# Designing a minibinder against 2-phospho-L-lactate guanylyltransferase

The target was 2-phospho-L-lactate guanylyltransferase from Pseudomonadota: MTVSAFVPIKKFSSSKERLSNVLDSIDRSKLAEQMAKHTIKTLFDSNICDSITIVTNDKDLRFINTVSYFTELPLNQALHEAIASKPDHDITLVMHADLPRINEKDLQKFKDSFTKTKISIISDLHKIGTNCLMYDSSLNFNLKFGEDSYALFIKEFESNELMHQEICLPSLQDDLDSEEDYFKLNQYING

The starting design was a 65-residue minibinder: QKLKNGLLSELEPFLELLKEFYEAVEEQEKKADEEDKEDFKEQKKFLEKIIKKFEERLKEEKEKQ

Structure prediction before any mutation:
Amino acid sequence: MTVSAFVPIKKFSSSKERLSNVLDSIDRSKLAEQMAKHTIKTLFDSNICDSITIVTNDKDLRFINTVSYFTELPLNQALHEAIASKPDHDITLVMHADLPRINEKDLQKFKDSFTKTKISIISDLHKIGTNCLMYDSSLNFNLKFGEDSYALFIKEFESNELMHQEICLPSLQDDLDSEEDYFKLNQYING
Amino acid sequence: QKLKNGLLSELEPFLELLKEFYEAVEEQEKKADEEDKEDFKEQKKFLEKIIKKFEERLKEEKEKQ
Repeated sequence: MTVSAFVPIKKFSSSKERLSNVLDSIDRSKLAEQMAKHTIKTLFDSNICDSITIVTNDKDLRFINTVSYFTELPLNQALHEAIASKPDHDITLVMHADLPRINEKDLQKFKDSFTKTKISIISDLHKIGTNCLMYDSSLNFNLKFGEDSYALFIKEFESNELMHQEICLPSLQDDLDSEEDYFKLNQYING
Repeated sequence: QKLKNGLLSELEPFLELLKEFYEAVEEQEKKADEEDKEDFKEQKKFLEKIIKKFEERLKEEKEKQ
């Protein structure tokens, strides 16, 4: 079974003021890039996936051991387009690039928990957003990343009678509350 | 509670997360091939700078309280 990973990363955005009170835009952008680099390297080193595609609107964004899919489309459409363009993969993994506690052991547990009969979903710590999604690539449903994505995914799965399972691995649920990550909820107010 | 305490309540959890990130990069450096260690050392140097900025700002905000 081939696992193809898709990691959406947008160019730096200055939509949240709180980090700007401590870090200038250069440091914020570099921190986001370092987090993405760490997340992606850990994902690659874990060997849970056969390929990693970066889905981005930044033509210059490159990471070692990945391919880039450039698109200006909104997040969910961008992911759909990138996934559809990848030939012959059995399992789709979508993962955000801002997981500072990501580690190989928990990635292996995530992979080991997967079955082709159920969609596996990992929320953020507050069960508002969605950090990871793993599913049989032949399934047909709408991606619901964005605001309140966890509840929207559950509703989407139920309305399509798709079996799903929530995977609880804190290291994959704890994400960086960064104003630079436009693919996440901008409201990280619980700390 | 975050809104009640303002900037201070946001800084402390984020600083803790930055320190955990730093430790994760350290662990990867220890495991890395010699040719890759320099990249991790550069990441650590940057994170030390960021952590120091947050620590200094946290100290300033505590003095306001």

The site on the target combined hydrophobic residues (Leu19, Val22, Leu23, Leu31, Met35, Pro100, Leu176) with polar and charged ones, including Arg18, Asp27, Gln34, Lys37, Arg101 and Asp174. The binder met it with two helices.

All structures and binding outcomes here were computed, and none was measured experimentally. Each variant was made from, and compared with, the best design so far, called the reference. Mutations always refer to the binder.

## 1. Glu10Tyr and Glu20Pro

Glu10Tyr with Glu20Pro left predicted binding about the same. In helix 1, Tyr10 traded a salt bridge with the target's Arg18 for contact with its Leu19, while Pro20 lost the salt bridge to its Arg101. Either these ion pairs contributed little, or the new packing offset their loss.

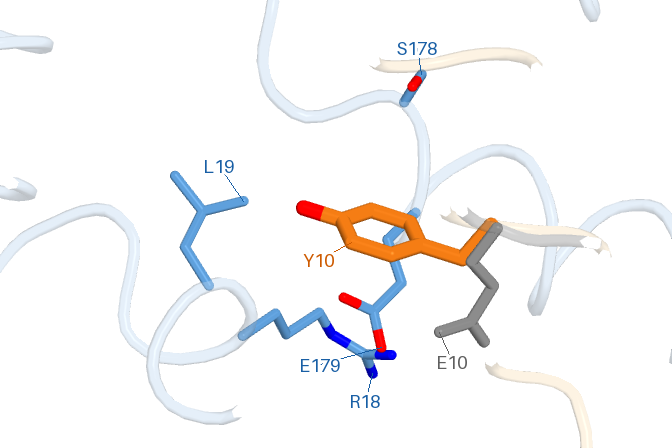
Glu10Tyr near the target's Arg18 and Leu19, with the old side chain gray, the new one orange and target residues blue. Only one of the repeated predictions is pictured each time, with dashes for its possible hydrogen bonds; the text goes by what most predictions agree on, which may be fewer bonds.

## 2. Asp39Asn and Phe46Tyr

Asp39Asn with Phe46Tyr was predicted to impair binding severely. In helix 2, neutral Asn39 lost the salt bridge to the target's Lys37. Phe46 had rested against the target's Asp27, Lys30, Leu31 and Gln34, and Tyr46 added hydrogen bonds to the backbone of Asp27 and Leu31. Those bonds may not have repaid the cost of burying a hydroxyl, though the lost charge could also have mattered.

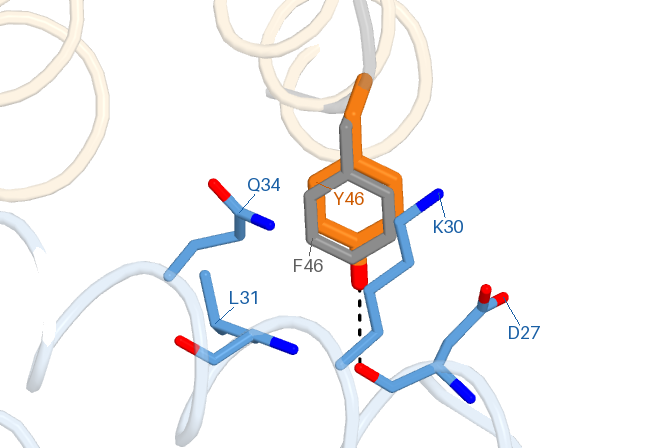
Phe46Tyr among the target's Asp27, Lys30, Leu31 and Gln34.

## 3. Lys49Tyr and Ile50Gln

With Lys49Tyr and Ile50Gln, the modelled interaction got much weaker. Lys49 had paired with the target's Asp27, and Ile50 had lain against its Leu23 and Asp27. The variant could not be placed reliably, so its contacts were unknown. Removing a complementary charge and making a hydrophobic position polar were both plausible causes.

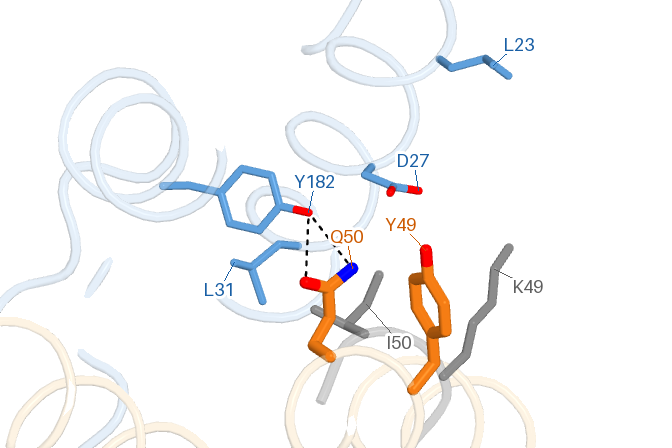
Lys49Tyr and Ile50Gln with the target's Leu23, Asp27 and Leu31.

## 4. Leu18Tyr and Glu20Lys

Leu18Tyr with Glu20Lys came out far behind in the prediction. Tyr18 kept the leucine's contact with the target's Leu31 and reached its Leu176, which the binder's Phe14 stopped touching. Lys20 replaced a salt bridge with a positive charge beside the target's Arg101. Since losing that bridge had been tolerated in variant 1, repulsion or crowding by the tyrosine seemed likelier explanations.

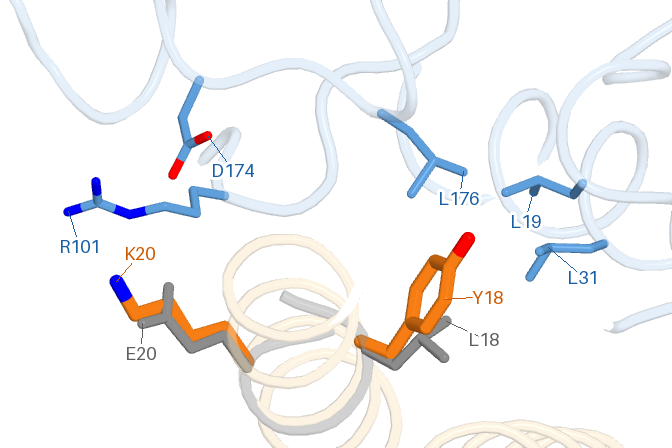
Leu18Tyr and Glu20Lys with the target's Leu31, Arg101 and Leu176.

## 5. Phe14Thr and Leu47Phe

The predicted effect of Phe14Thr with Leu47Phe was negative. Phe14 had covered the target's Leu19 and Leu176, which the small, polar threonine only grazed. In helix 2, Phe47 made fuller contact than the leucine, meeting the target's Leu31 and Gln34. That gain perhaps failed to replace the hydrophobic contact lost at position 14.

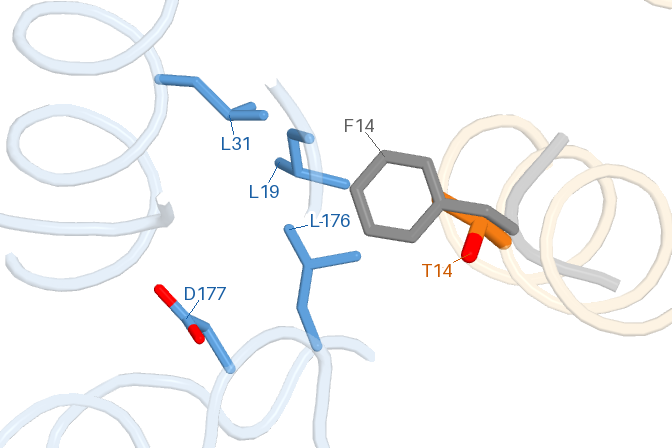
Phe14Thr near the target's Leu19 and Leu176.

## 6. Lys2Asn and Gln43Thr

Lys2Asn and Gln43Thr made no appreciable difference to predicted binding. Position 2, in the binder's N-terminal loop, lost a marginal contact with the target's Tyr188. Thr43 stayed against the target's Gln34 and added a hydrogen bond to it, without evident benefit.

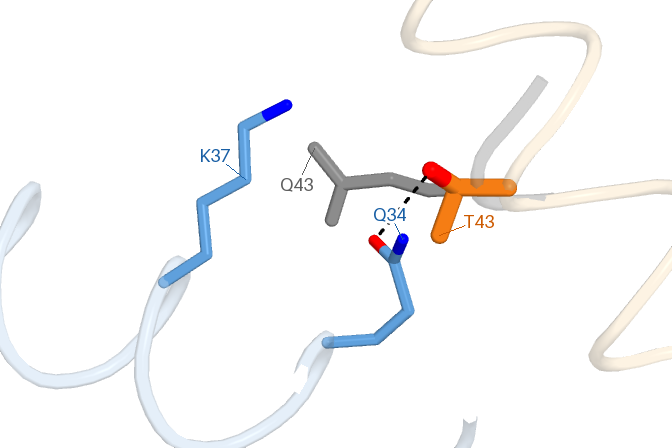
Gln43Thr beside the target's Gln34 and Lys37.

## 7. Lys2Leu and Leu17Phe

Lys2Leu with Leu17Phe weakened the modelled interaction. Leu2 found no lasting partner. In helix 1, Leu17 had touched the target's Pro100, Arg101 and Leu176, and the phenylalanine exchanged Arg101 for Met35. The binder's Gln28 also gained a hydrogen bond to the target's His38. The ring may have been too bulky for this spot, although the contacts did not establish that.

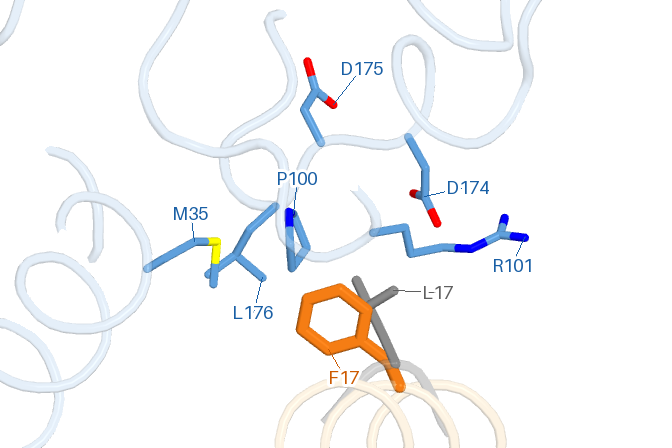
Leu17Phe among the target's Met35, Pro100, Arg101 and Leu176.

## 8. Leu7Ile and Gln28Asn

Leu7Ile with Gln28Asn finished about level in the prediction. Position 7 went from brushing the target's Asn21 to lying against its Arg18. The shorter Asn28 still skimmed the target's His38 and Lys41, but no longer its Thr42. Both mutations preserved the chemistry of lightly engaged positions, which probably explained the tolerance.

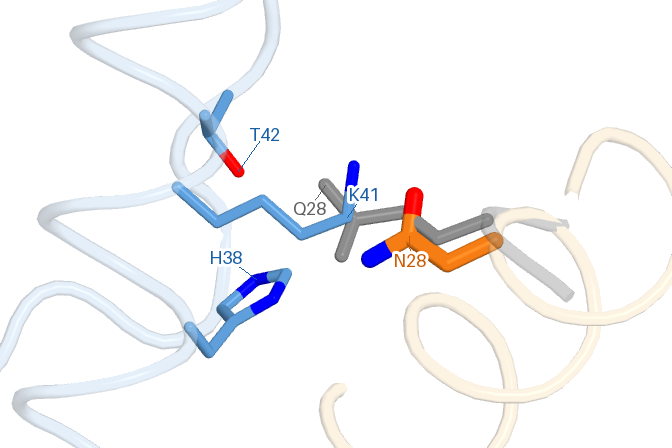
Gln28Asn near the target's His38, Lys41 and Thr42.

## 9. Asp39Tyr and Lys53Ile

Asp39Tyr and Lys53Ile together were predicted to impair binding. Tyr39 could not keep the salt bridge to the target's Lys37. Ile53 retained contact with the target's Leu23 but lost the bridge to its Asp27, and the binder's Arg57 came away from the target's Val22. Lysine seemed well suited to position 53, offering both a hydrocarbon stem and a charged tip, but either lost bridge could have been responsible.

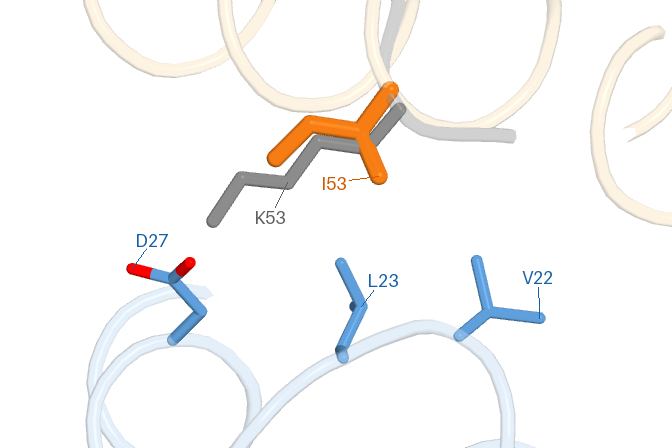
Lys53Ile near the target's Val22, Leu23 and Asp27.

## 10. Phe14Ile and Gln43Thr

Phe14Ile with Gln43Thr was predicted to improve binding, and this variant became the reference. Ile14 lay against the target's Arg18 and Leu19, where the ring had met Leu19 and Leu176. Thr43 again hydrogen-bonded to the target's Gln34. The binder's Leu7 and Leu11 gained contacts with the target's Asn21 and Val22, respectively. A compact side chain that, unlike threonine, remained hydrophobic may have seated helix 1 better, though neither mutation was tested alone.

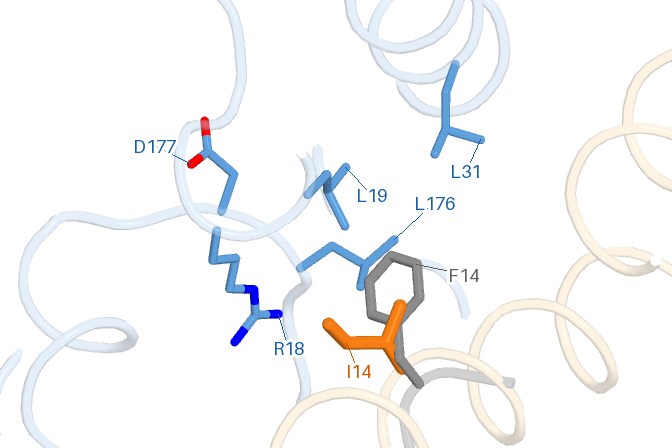
Phe14Ile near the target's Arg18, Leu19 and Leu176.

## 11. Phe40Tyr and Thr43Gln

The modelled interaction was essentially unchanged by Phe40Tyr and the reversion Thr43Gln. Tyr40 had only a light contact with the target's Lys41, against which the phenylalanine had rested. Gln43 still touched the target's Gln34 but lacked the hydrogen bond. As in variant 6, that bond appeared to count for little. The reference kept Thr43.

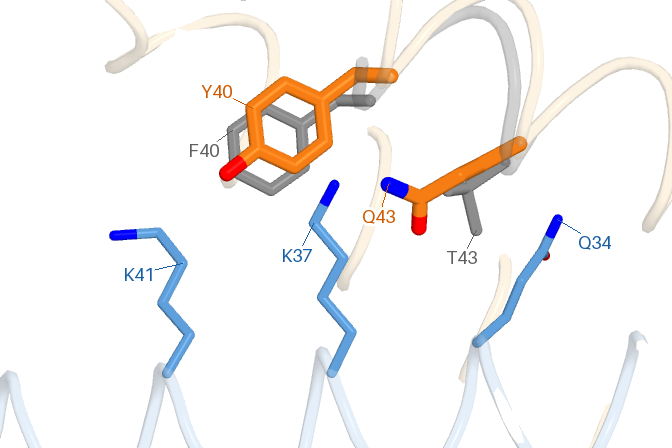
Phe40Tyr and Thr43Gln with the target's Gln34, Lys37 and Lys41.

## 12. Phe46Tyr and Ile50Leu

Phe46Tyr with Ile50Leu had a strongly negative predicted effect. Tyr46 again bonded to the backbone of the target's Asp27 and Leu31, while Leu50 kept the target's Leu23 but exchanged Asp27 for Leu31. The binder's Phe21, Gln28 and Lys53 lost packing against the target's Gln34, Lys41 and Leu23, respectively. Both variants containing Tyr46 had fallen far behind, suggesting that its hydroxyl fitted poorly, although each carried another mutation.

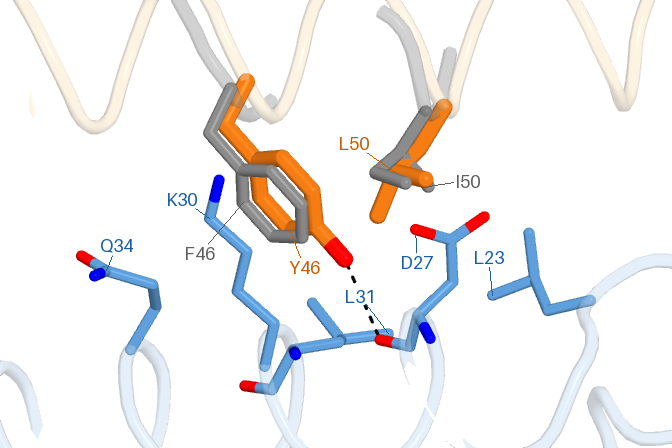
Phe46Tyr and Ile50Leu with the target's Leu23, Asp27, Lys30, Leu31 and Gln34.

## 13. Leu3Lys and Glu10Gln

Predicted binding held steady with Leu3Lys and Glu10Gln. Loop position 3 had no persistent partner before or after. In this reference, Glu10 merely brushed the target's Asn21, as did Gln10, so removing the charge broke no salt bridge.

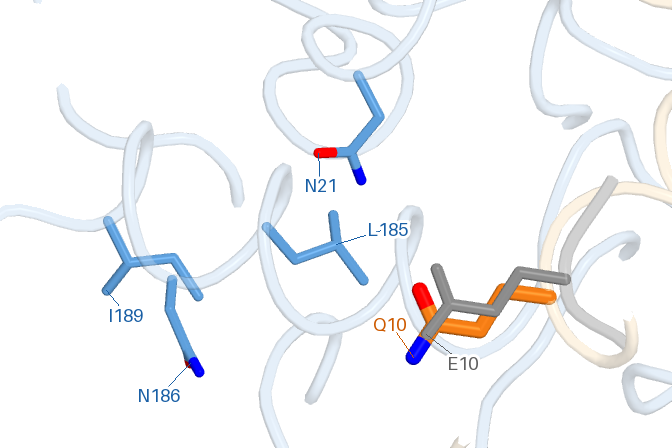
Glu10Gln near the target's Asn21.

## 14. Lys4Phe and Leu7Asp

Lys4Phe with Leu7Asp came out neither ahead nor behind in the prediction. Phe4 reached the target's Arg18 from a previously unengaged loop position. Asp7 lost the leucine's contact with the target's Asn21, and the binder's Leu11 left the target's Val22. These peripheral changes may have cancelled, or each may have been minor.

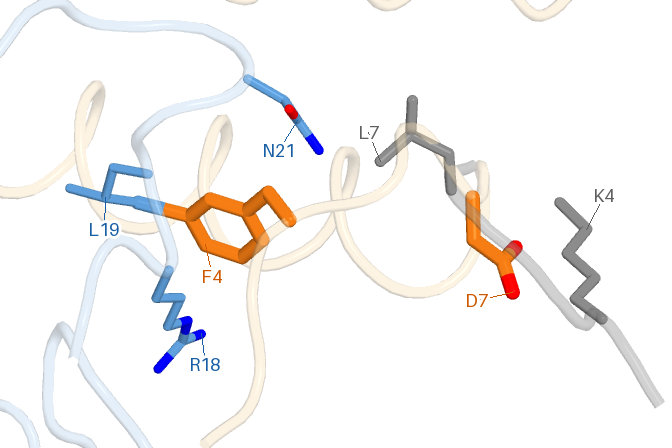
Lys4Phe and Leu7Asp near the target's Arg18, Leu19 and Asn21, with the old binder laid onto the new pose.

## 15. Leu17Ser and Ala24Gly

Leu17Ser with Ala24Gly strengthened the modelled interaction, and both were carried into the new reference. Leu17 had contacted the target's Pro100, Arg101, Asp174 and Leu176. Ser17 kept Arg101 and hydrogen-bonded to Asp174. Gly24, like the alanine, only skimmed the target's His38, while the binder's Phe54 gained contact with the target's Leu19. A small hydroxyl side chain plausibly suited the charged surroundings better than leucine or phenylalanine, but the glycine's share could not be separated.

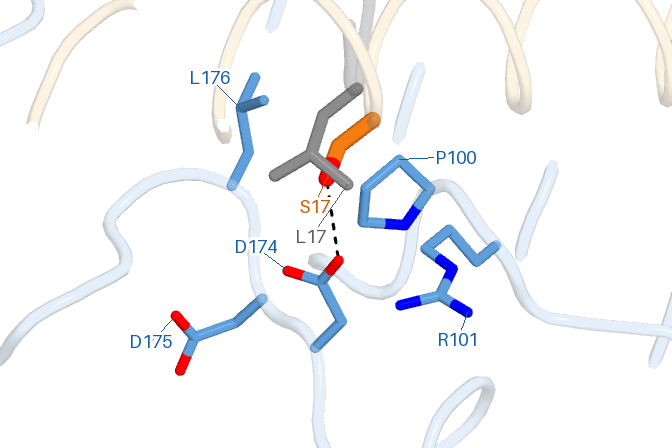
Leu17Ser among the target's Pro100, Arg101, Asp174 and Leu176.

## 16. Phe21Met and Lys49Arg

Phe21Met with Lys49Arg had no clear effect on predicted binding, so the reference stayed. Met21 met the same target residues as the ring: Gln34, Met35, His38 and Pro100. Arg49 preserved the salt bridge to the target's Asp27. Hydrophobic bulk and positive charge seemed to matter more here than the exact side chains.

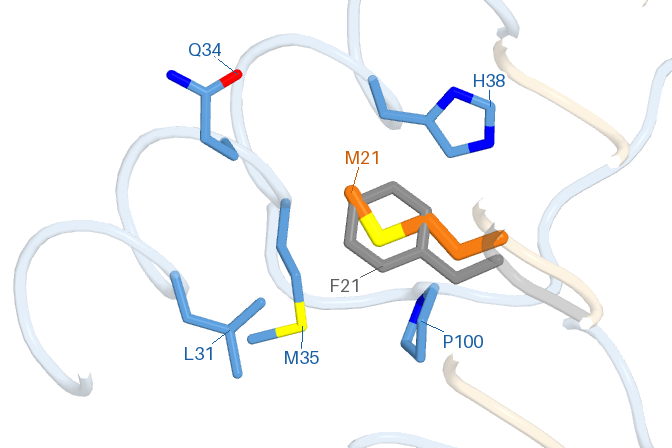
Phe21Met among the target's Gln34, Met35, His38 and Pro100.

## The final design

Variant 15 was the best overall, carrying Phe14Ile, Leu17Ser, Ala24Gly and Gln43Thr. It was predicted to bind far better than the starting design, and its interface was modelled with confidence.

Final sequence: QKLKNGLLSELEPILESLKEFYEGVEEQEKKADEEDKEDFKETKKFLEKIIKKFEERLKEEKEKQ

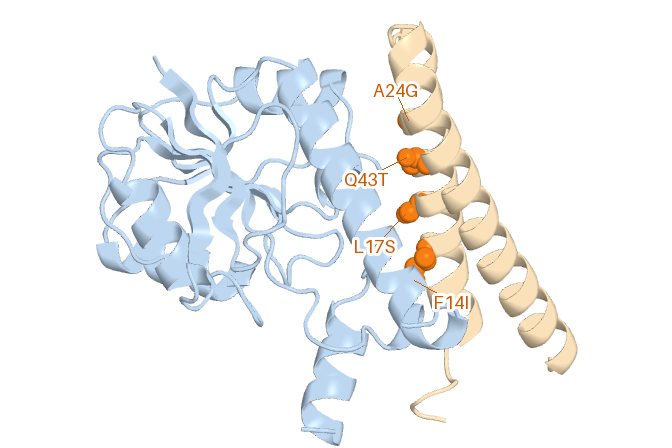
The final complex, with the target pale blue, the binder pale orange and side chains that differ from the start as orange spheres.

## What this target wants from a binder

Because mutations came in pairs, these preferences were inferences. The predictions favored a hydrophobic core spanning both helices. In helix 1, Ile14 covered the target's Leu19 and Leu176, Leu18 met its Leu31, and phenylalanine or methionine at 21 lay against its Met35 and Pro100. In helix 2, Phe46 sat against the target's Leu31, and Ile50 and Phe54 against its Leu23, although Phe54 was never varied.

Around this core, the predictions favored complementary polar groups: serine at 17 for the target's Asp174, aspartate at 39 for its Lys37, and positive side chains at 49 and 53 for its Asp27. Binder positions 2, 3, 4, 7, 10, 28, 40 and 43 looked more permissive.

The mutations to avoid, judging by the variants that fell behind in the prediction, were tyrosine at 18 or 46, phenylalanine at 17, threonine at 14, glutamine or leucine at 50, lysine at 20 beside the target's Arg101, and loss of the charges on helix 2 that paired with the target.